A nanobody against Cx9C motif-containing protein 4

The starting design is a 125-residue nanobody that sits against the helices and loops of mitochondrial Cx9C motif-containing protein 4, from a yeast, mainly through its third binding loop, CDR3. All structures and outcomes here are predictions, with no experimental measurements behind them.

Target sequence: MSDEINETCKPQACAIQNCLMKNGYNESKCSYYIDELYKCCKKFYESNGSSASSVCCPKFNLLQLKLKQRELGQIDANLIDTKHG

Starting nanobody: QVQLVESGGGSVQAGGSLRLSCAASGSISSIITMGWFRQAPGKEREGVAALNTNGGTTYYANSVKGRFTVSLDNAKNTVYLQMNSLKPEDTALYYCAASASFGGLGLGSVFESYWGQGTQVTVSA

Folding the sequences together gives this model.
Amino acid sequence: MSDEINETCKPQACAIQNCLMKNGYNESKCSYYIDELYKCCKKFYESNGSSASSVCCPKFNLLQLKLKQRELGQIDANLIDTKHG
Amino acid sequence: QVQLVESGGGSVQAGGSLRLSCAASGSISSIITMGWFRQAPGKEREGVAALNTNGGTTYYANSVKGRFTVSLDNAKNTVYLQMNSLKPEDTALYYCAASASFGGLGLGSVFESYWGQGTQVTVSA
Repeated sequence: MSDEINETCKPQACAIQNCLMKNGYNESKCSYYIDELYKCCKKFYESNGSSASSVCCPKFNLLQLKLKQRELGQIDANLIDTKHG
Repeated sequence: QVQLVESGGGSVQAGGSLRLSCAASGSISSIITMGWFRQAPGKEREGVAALNTNGGTTYYANSVKGRFTVSLDNAKNTVYLQMNSLKPEDTALYYCAASASFGGLGLGSVFESYWGQGTQVTVSA
């Protein structure tokens, strides 16, 4: 992936946009796609470290909060940042 | 900061056309999604049309598909909404919005978004 713009998880982000546009921006009707994005972004940070970024993912700390609230697991920031060095 | 300024609203008879413009300024190099929302009195705000500035994908509400076209002029940093075959039901305050994320216009609690002040469109029967 290039250092300019990282678009990891773009299909999941675009699926949310489609769902919301179709459903009058009612987030509760789109929770499946929102959770799929959060899970994709969890894997992104696990693979790339907490300082990585994708234009399709919430910032690391906000993603951690959402993962906790949605009971989708949590990222061990200490482990992933040590791995990337 | 990003500033969005809408223009082009007005009154028109049913069947007519209008073109809305939204000029973006400020820290716009990071903007990836831009679009249009509308709110009629007593109703919830709804998405109308949006596009990704990177790659050109467009999104439309079912109620406007085939009648409205969203487009971008990169040289002017301006997004347009061409509205054809207007109906009284299209009467609303139309807002321009922008985000630095491909999904950002949909999840305001997760992604930062910027909003204009709105421009009124009124369609007479």

Numbering runs sequentially along each chain and follows no antibody scheme. In CDR3, Ser101 hydrogen-bonds to the backbone of target Val55, while Phe102 rests against target Glu7, Lys10, Val55 and Cys56. Leu107 meets target Ile16, Leu20 and Glu27, and Val110 and Phe111 together cover target Leu37, Tyr38 and Cys56 to Pro58. In CDR2, Tyr59 lies across target Gln17, Asn18 and Met21, and Asn54 hydrogen-bonds to target Glu7. Ile32 of CDR1 touches target Val55, and framework Phe37 touches target Tyr25. Each design is made from, and compared with, the best so far, called the template.

The first design combines Asn52Phe with Leu105Met and ranks about level with the start. Phe52 leans on target Cys14, which asparagine only grazed, and the backbone at 104 and 105 gains hydrogen bonds to the target. The added contacts bring no clear advantage, and neither substitution is kept.

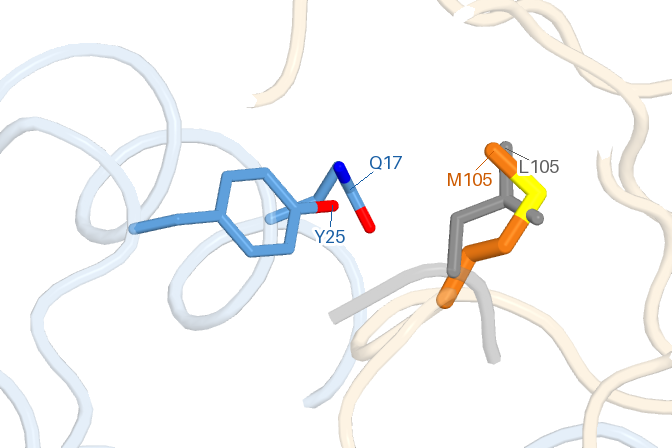
Leu105Met beside target Gln17 and Tyr25, with the old side chain gray, the new one orange and target residues blue. Here and below, any dashes link polar atoms that lie close in one sampled model; a bond that most other predictions lack is treated as absent in the text.

Gly106Leu ranks worse. The glycine lies at the edge of target Tyr25 and Glu27, and with leucine the complex cannot be modelled reliably. The loop may need glycine's small size or flexibility here.

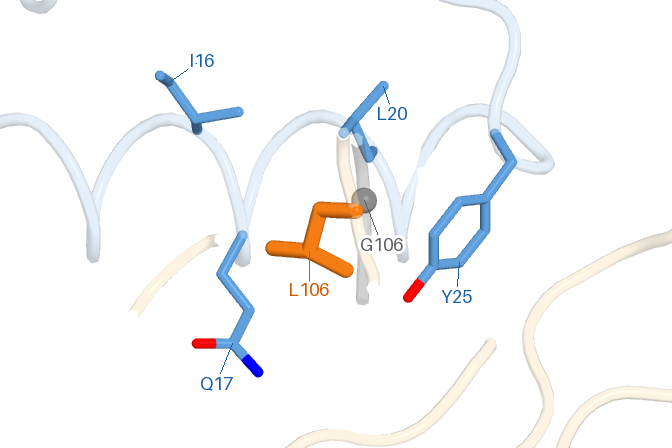
Gly106Leu with target Ile16, Gln17, Leu20 and Tyr25.

Leu105Tyr also ranks worse. Leucine only brushes target Gln17 and Tyr25, and the tyrosine variant has no dependable placement, so contacts cannot explain the result.

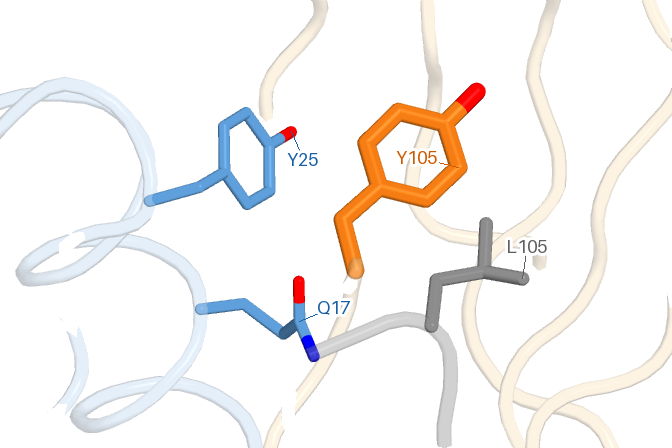
Leu105Tyr near target Gln17 and Tyr25.

Leu107Ile leaves the ranking essentially unchanged. The side chain stays on target Glu27 but exchanges target Ile16 and Leu20 for Ile34. Either aliphatic shape seems acceptable, and the template retains leucine.

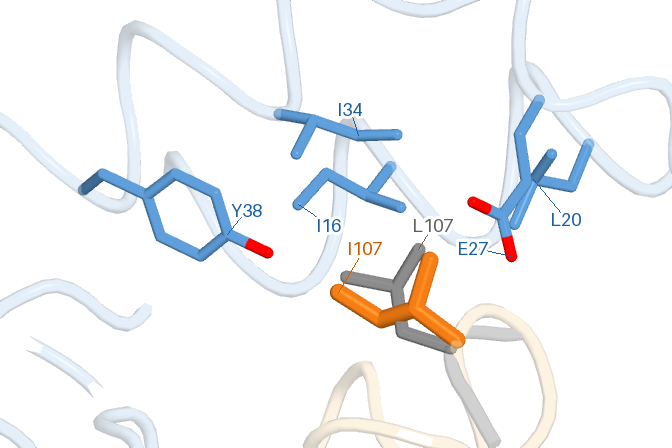
Leu107Ile among target Ile16, Leu20, Glu27, Ile34 and Tyr38.

With Asn52Leu and Ser101His together, the design ranks far better and becomes the template. Neither new side chain makes much contact: Leu52 grazes target Lys10 instead of Cys14, and His101 skims target Ser54, Val55 and Cys57 without serine's hydrogen bond. Elsewhere, the Gly104 backbone bonds to target Gln17, and Ser109 bonds to target Glu27 and, through its backbone, Lys66, although Val110 leaves target Pro58. The gain may come from a resettling of CDR3, but neither substitution can be credited alone.

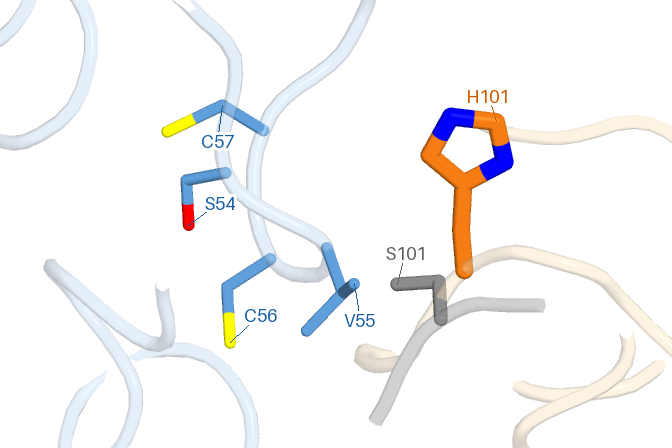
Ser101His alongside target Ser54, Val55, Cys56 and Cys57.

Pairing His101Ser with Phe102Ile gives a design that ranks worse. Ser101 hardly reaches target Val55. Ile102 keeps the backbone bond to that residue but trades target Cys14 and Gln17 for packing against Lys10 and Val55. Although Leu107 and Val110 gain contacts, positions 104 and 105 lose their backbone bonds to the target, which may be the greater cost.

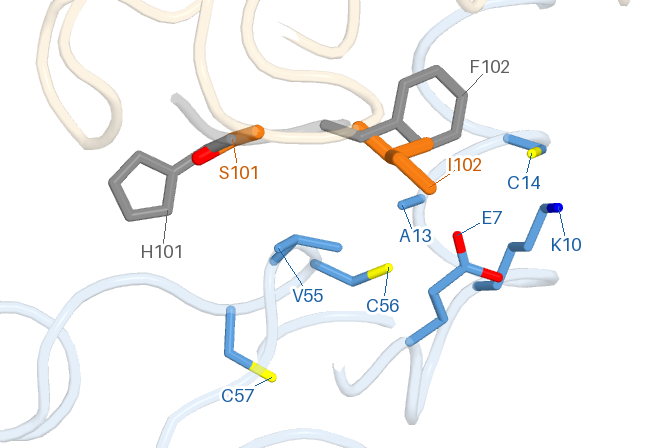
Phe102Ile and His101Ser with target Lys10, Ala13, Cys14, Val55 and their neighbours.

Phe102Leu alone ranks worse than this template. The phenyl ring spans target Ala13, Cys14, Gln17 and Cys56, whereas leucine reaches Lys10 and Cys56. The backbone bond to target Val55 survives, so reduced coverage of the helix is a possible cause in this setting.

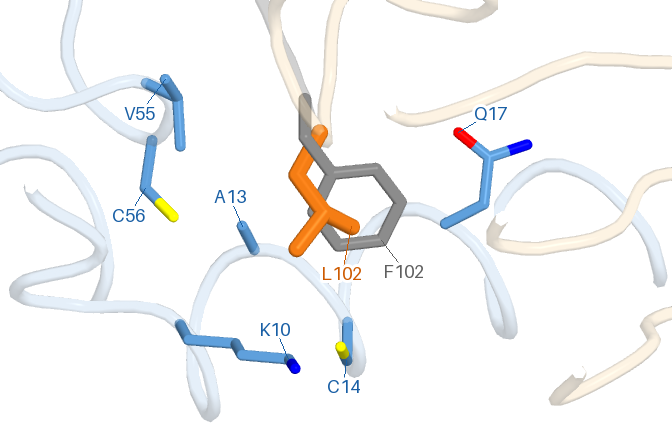
Phe102Leu amid target Lys10, Ala13, Cys14, Gln17, Val55 and Cys56.

Gly104Ala ranks better and is carried into the template. Both residues make the same backbone hydrogen bond to target Gln17, so the contacts do not account for the gain. Alanine allows fewer backbone conformations than glycine and may steady the loop.

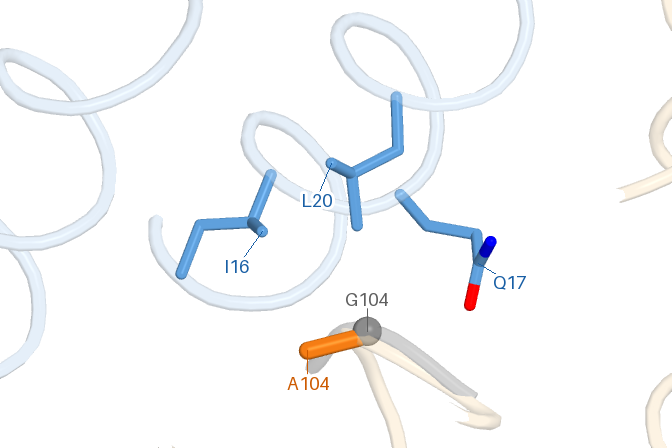
Gly104Ala next to target Ile16, Gln17 and Leu20.

The design carrying Ala100Gly and Leu105Val ranks worse. Position 100 still only skirts target Val55, which Phe102 now packs against, and Val105 preserves the backbone bonds to target Gln17 and Tyr25. With no contact lost, the cause is unclear, though a looser glycine or a beta-branched valine could unsettle the loop.

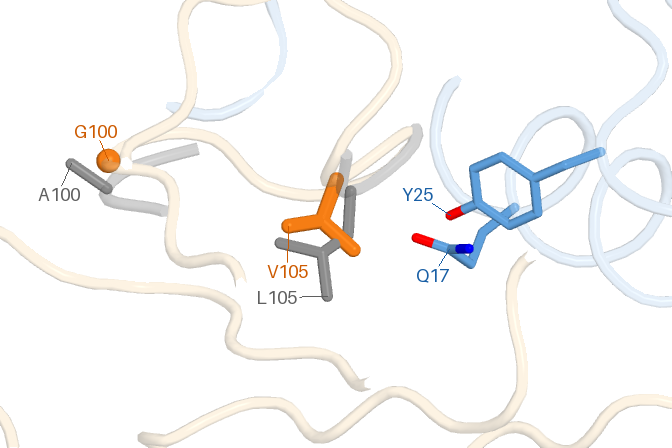
Leu105Val and Ala100Gly, shown with target Gln17 and Tyr25.

Tyr59Val with Leu105Phe ranks far worse. In the template, Tyr59 covers target Gln17, Asn18 and Met21, and the Leu105 backbone bonds to target Gln17 and Tyr25. The variant yields no trustworthy arrangement. Valine offers less surface than tyrosine, but either substitution could be responsible.

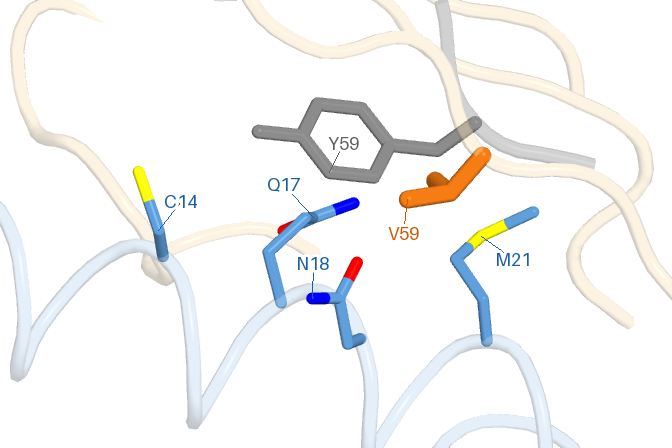
Tyr59Val facing target Cys14, Gln17, Asn18 and Met21.

Two tryptophans, Tyr59Trp and His101Trp, likewise rank far worse. Trp59 keeps tyrosine's partners and adds a hydrogen bond to target Asn18, while Trp101 extends from target Val55 to target Lys59. Ser109, however, loses its bond to target Glu27. The bulky rings may shift the fit at a cost that extra packing does not repay.

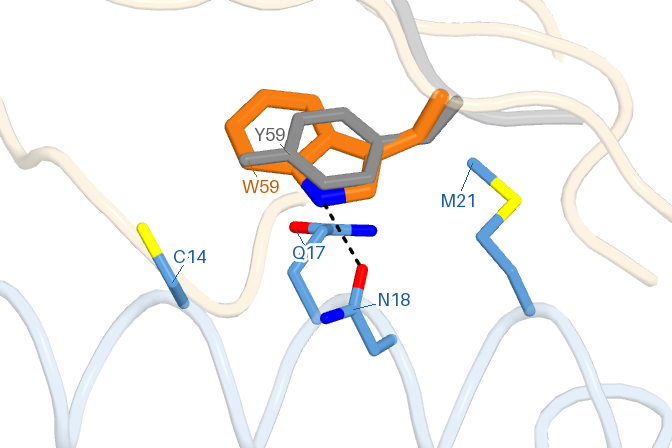
Tyr59Trp with target Cys14, Gln17, Asn18 and Met21.

With Gly103Asp, the design ranks far worse. Glycine lightly touches target Ala13 and Gln17, and the aspartate variant cannot be placed with confidence. There may be little room for a side chain here, and a buried charge would be costly too.

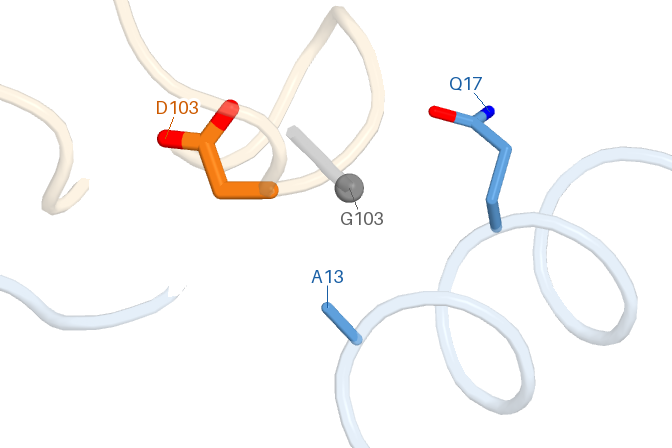
Gly103Asp laid onto the template's pose, near target Ala13 and Gln17.

Phe102Leu, now made with Ala104 present, ranks better and joins the template. Leucine gives up the ring's contacts with target Ala13 and Cys14, keeps Lys10 and Cys56, and packs against target Val55 while retaining the backbone bond to it. Only Gly104Ala separates this design from the earlier leucine variant, which lacked that packing. Alanine may therefore shape the loop so that leucine fits: a substitution's effect can reverse with its background.

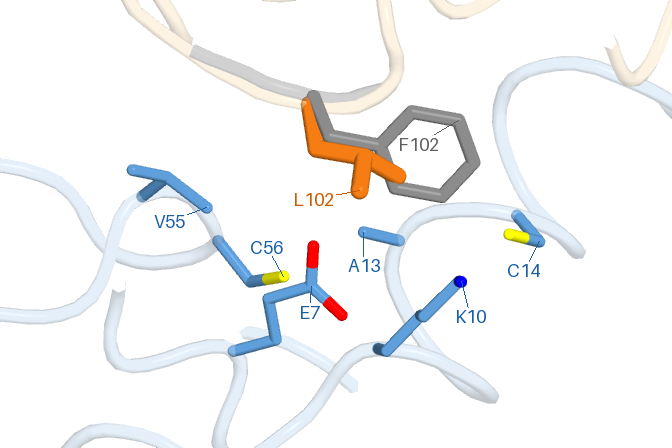
Phe102Leu among target Glu7, Lys10, Ala13, Cys14, Val55 and Cys56.

Gly103Ile ranks far worse. Glycine's glancing approach to target Ala13 and Gln17 gives way to an uncertain model. Since a hydrophobic residue fares like a charged one, size or backbone geometry seems the likelier constraint.

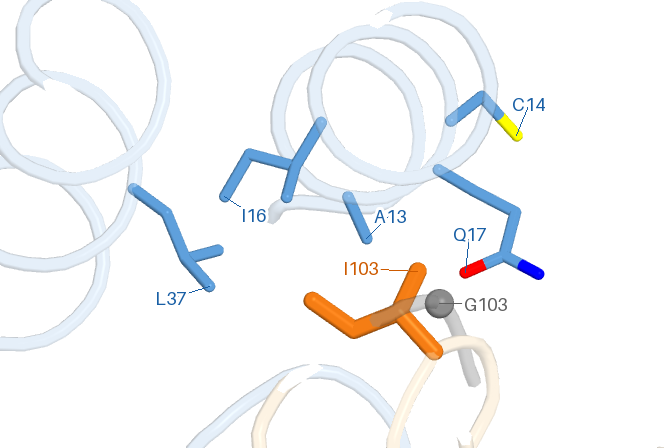
Gly103Ile with target Ala13, Cys14, Ile16, Gln17 and Leu37.

Combining Leu105Phe and Ser109Trp gives a far worse ranking. Phe105 maintains the backbone bonds to target Gln17 and Tyr25. Trp109 still hydrogen-bonds to target Glu27 and lies against it and Lys66, but serine's backbone bond to Lys66 is gone, and Val110 leaves target Tyr38. The indole may displace this stretch, though its effect is not isolated.

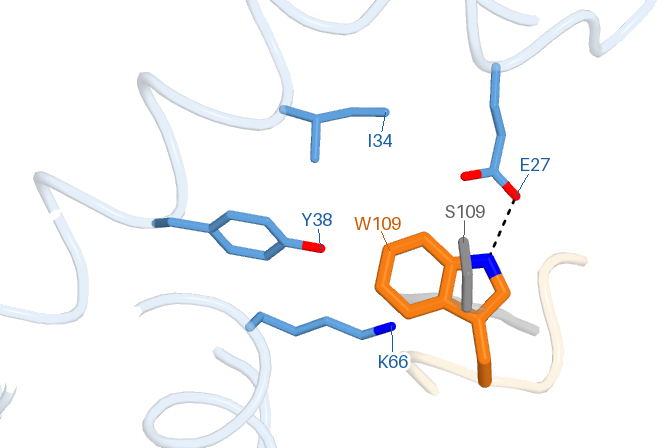
Ser109Trp beside target Glu27, Ile34, Tyr38 and Lys66.

Gly103Asn, too, ranks far worse. Asparagine presses on target Ala13, which glycine only brushed, and Val110 and Phe111 gain contacts with target Pro58 and Leu37, respectively. Yet Ser109 loses its bond to target Glu27, suggesting that a side chain at 103 forces the loop to rearrange.

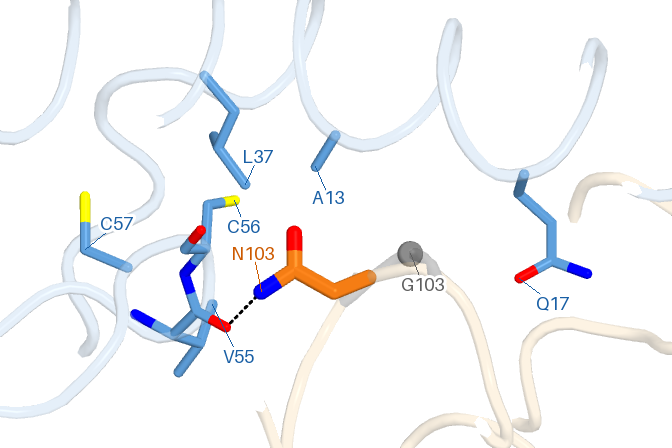
Gly103Asn amid target Ala13, Gln17, Leu37 and Val55 to Cys57.

The pair Ala50Leu and Tyr59His ranks worse. Leu50 makes fuller contact with target Gln17 than alanine did, but His59 misses target Asn18, and Val110 comes off target Tyr38. These losses plausibly outweigh the gain.

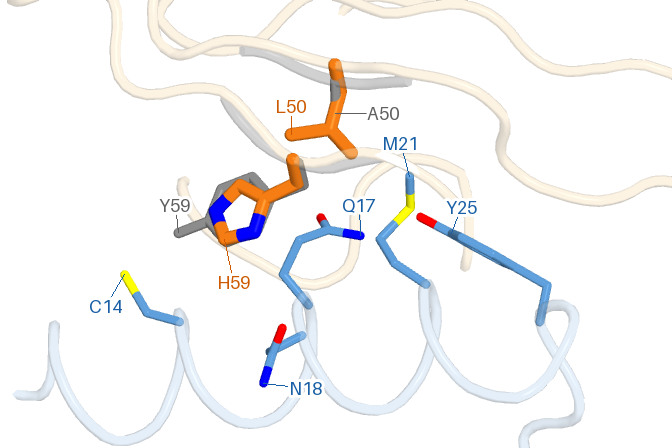
Tyr59His and Ala50Leu with target Cys14, Gln17, Asn18, Met21 and Tyr25.

Thr33Arg together with Ser109Val ranks far worse. Thr33 scarcely meets target Gln17, whereas Ser109 bonds to target Glu27 and Lys66. No reliable complex emerges for the variant, so the loss of serine's hydroxyl and the addition of a long, charged arginine both remain possible causes.

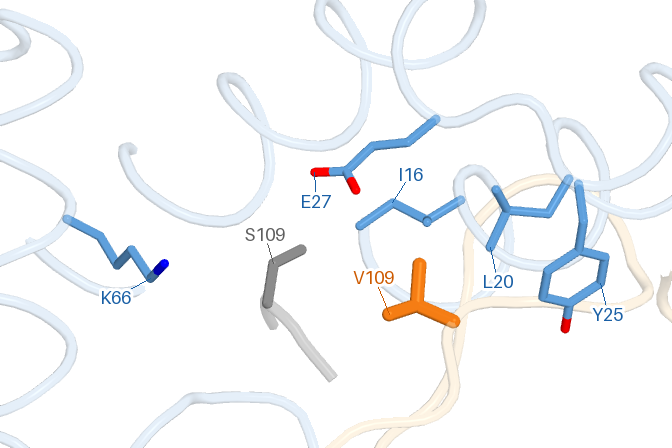
Ser109Val laid onto the template's pose, with target Ile16, Leu20, Tyr25, Glu27 and Lys66.

The best design overall carries Asn52Leu, Ser101His, Phe102Leu and Gly104Ala. It ranks far better than the start, and its interface is predicted with confidence.

Final nanobody: QVQLVESGGGSVQAGGSLRLSCAASGSISSIITMGWFRQAPGKEREGVAALLTNGGTTYYANSVKGRFTVSLDNAKNTVYLQMNSLKPEDTALYYCAASAHLGALGLGSVFESYWGQGTQVTVSA

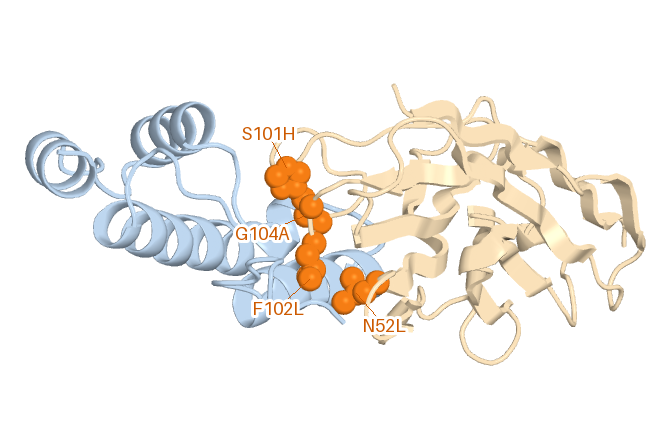
The final complex, with the target pale blue, the binder pale orange and side chains that differ from the start as orange spheres.

Against this target, the predictions favor a CDR3 that engages through its backbone as well as its side chains. The backbone at 102 bonds to target Val55, at 104 to Gln17, at 105 to Gln17 and Tyr25, and at 109 to Lys66. Preferred side chains are modest in size: glycine at 103, alanine at 104, leucine at 102 once that alanine is present, and serine at 109 to reach target Glu27. His101, favored together with Leu52, bonds to the backbone of target Val55. Around these, Tyr59 covers target Gln17, Asn18 and Met21, while Ile32, Phe37, Val110, Phe111 and leucine or isoleucine at 107 supply nonpolar packing.

The predictions disfavor side chains at 103, leucine at 106 and tyrosine at 105. Replacing Tyr59 or Ser109, or placing tryptophan at 101 or phenylalanine at 105, also ranks worse, though that evidence comes only from paired substitutions. Extra bulk is generally not favored when it costs the loop its hydrogen bonds to the target.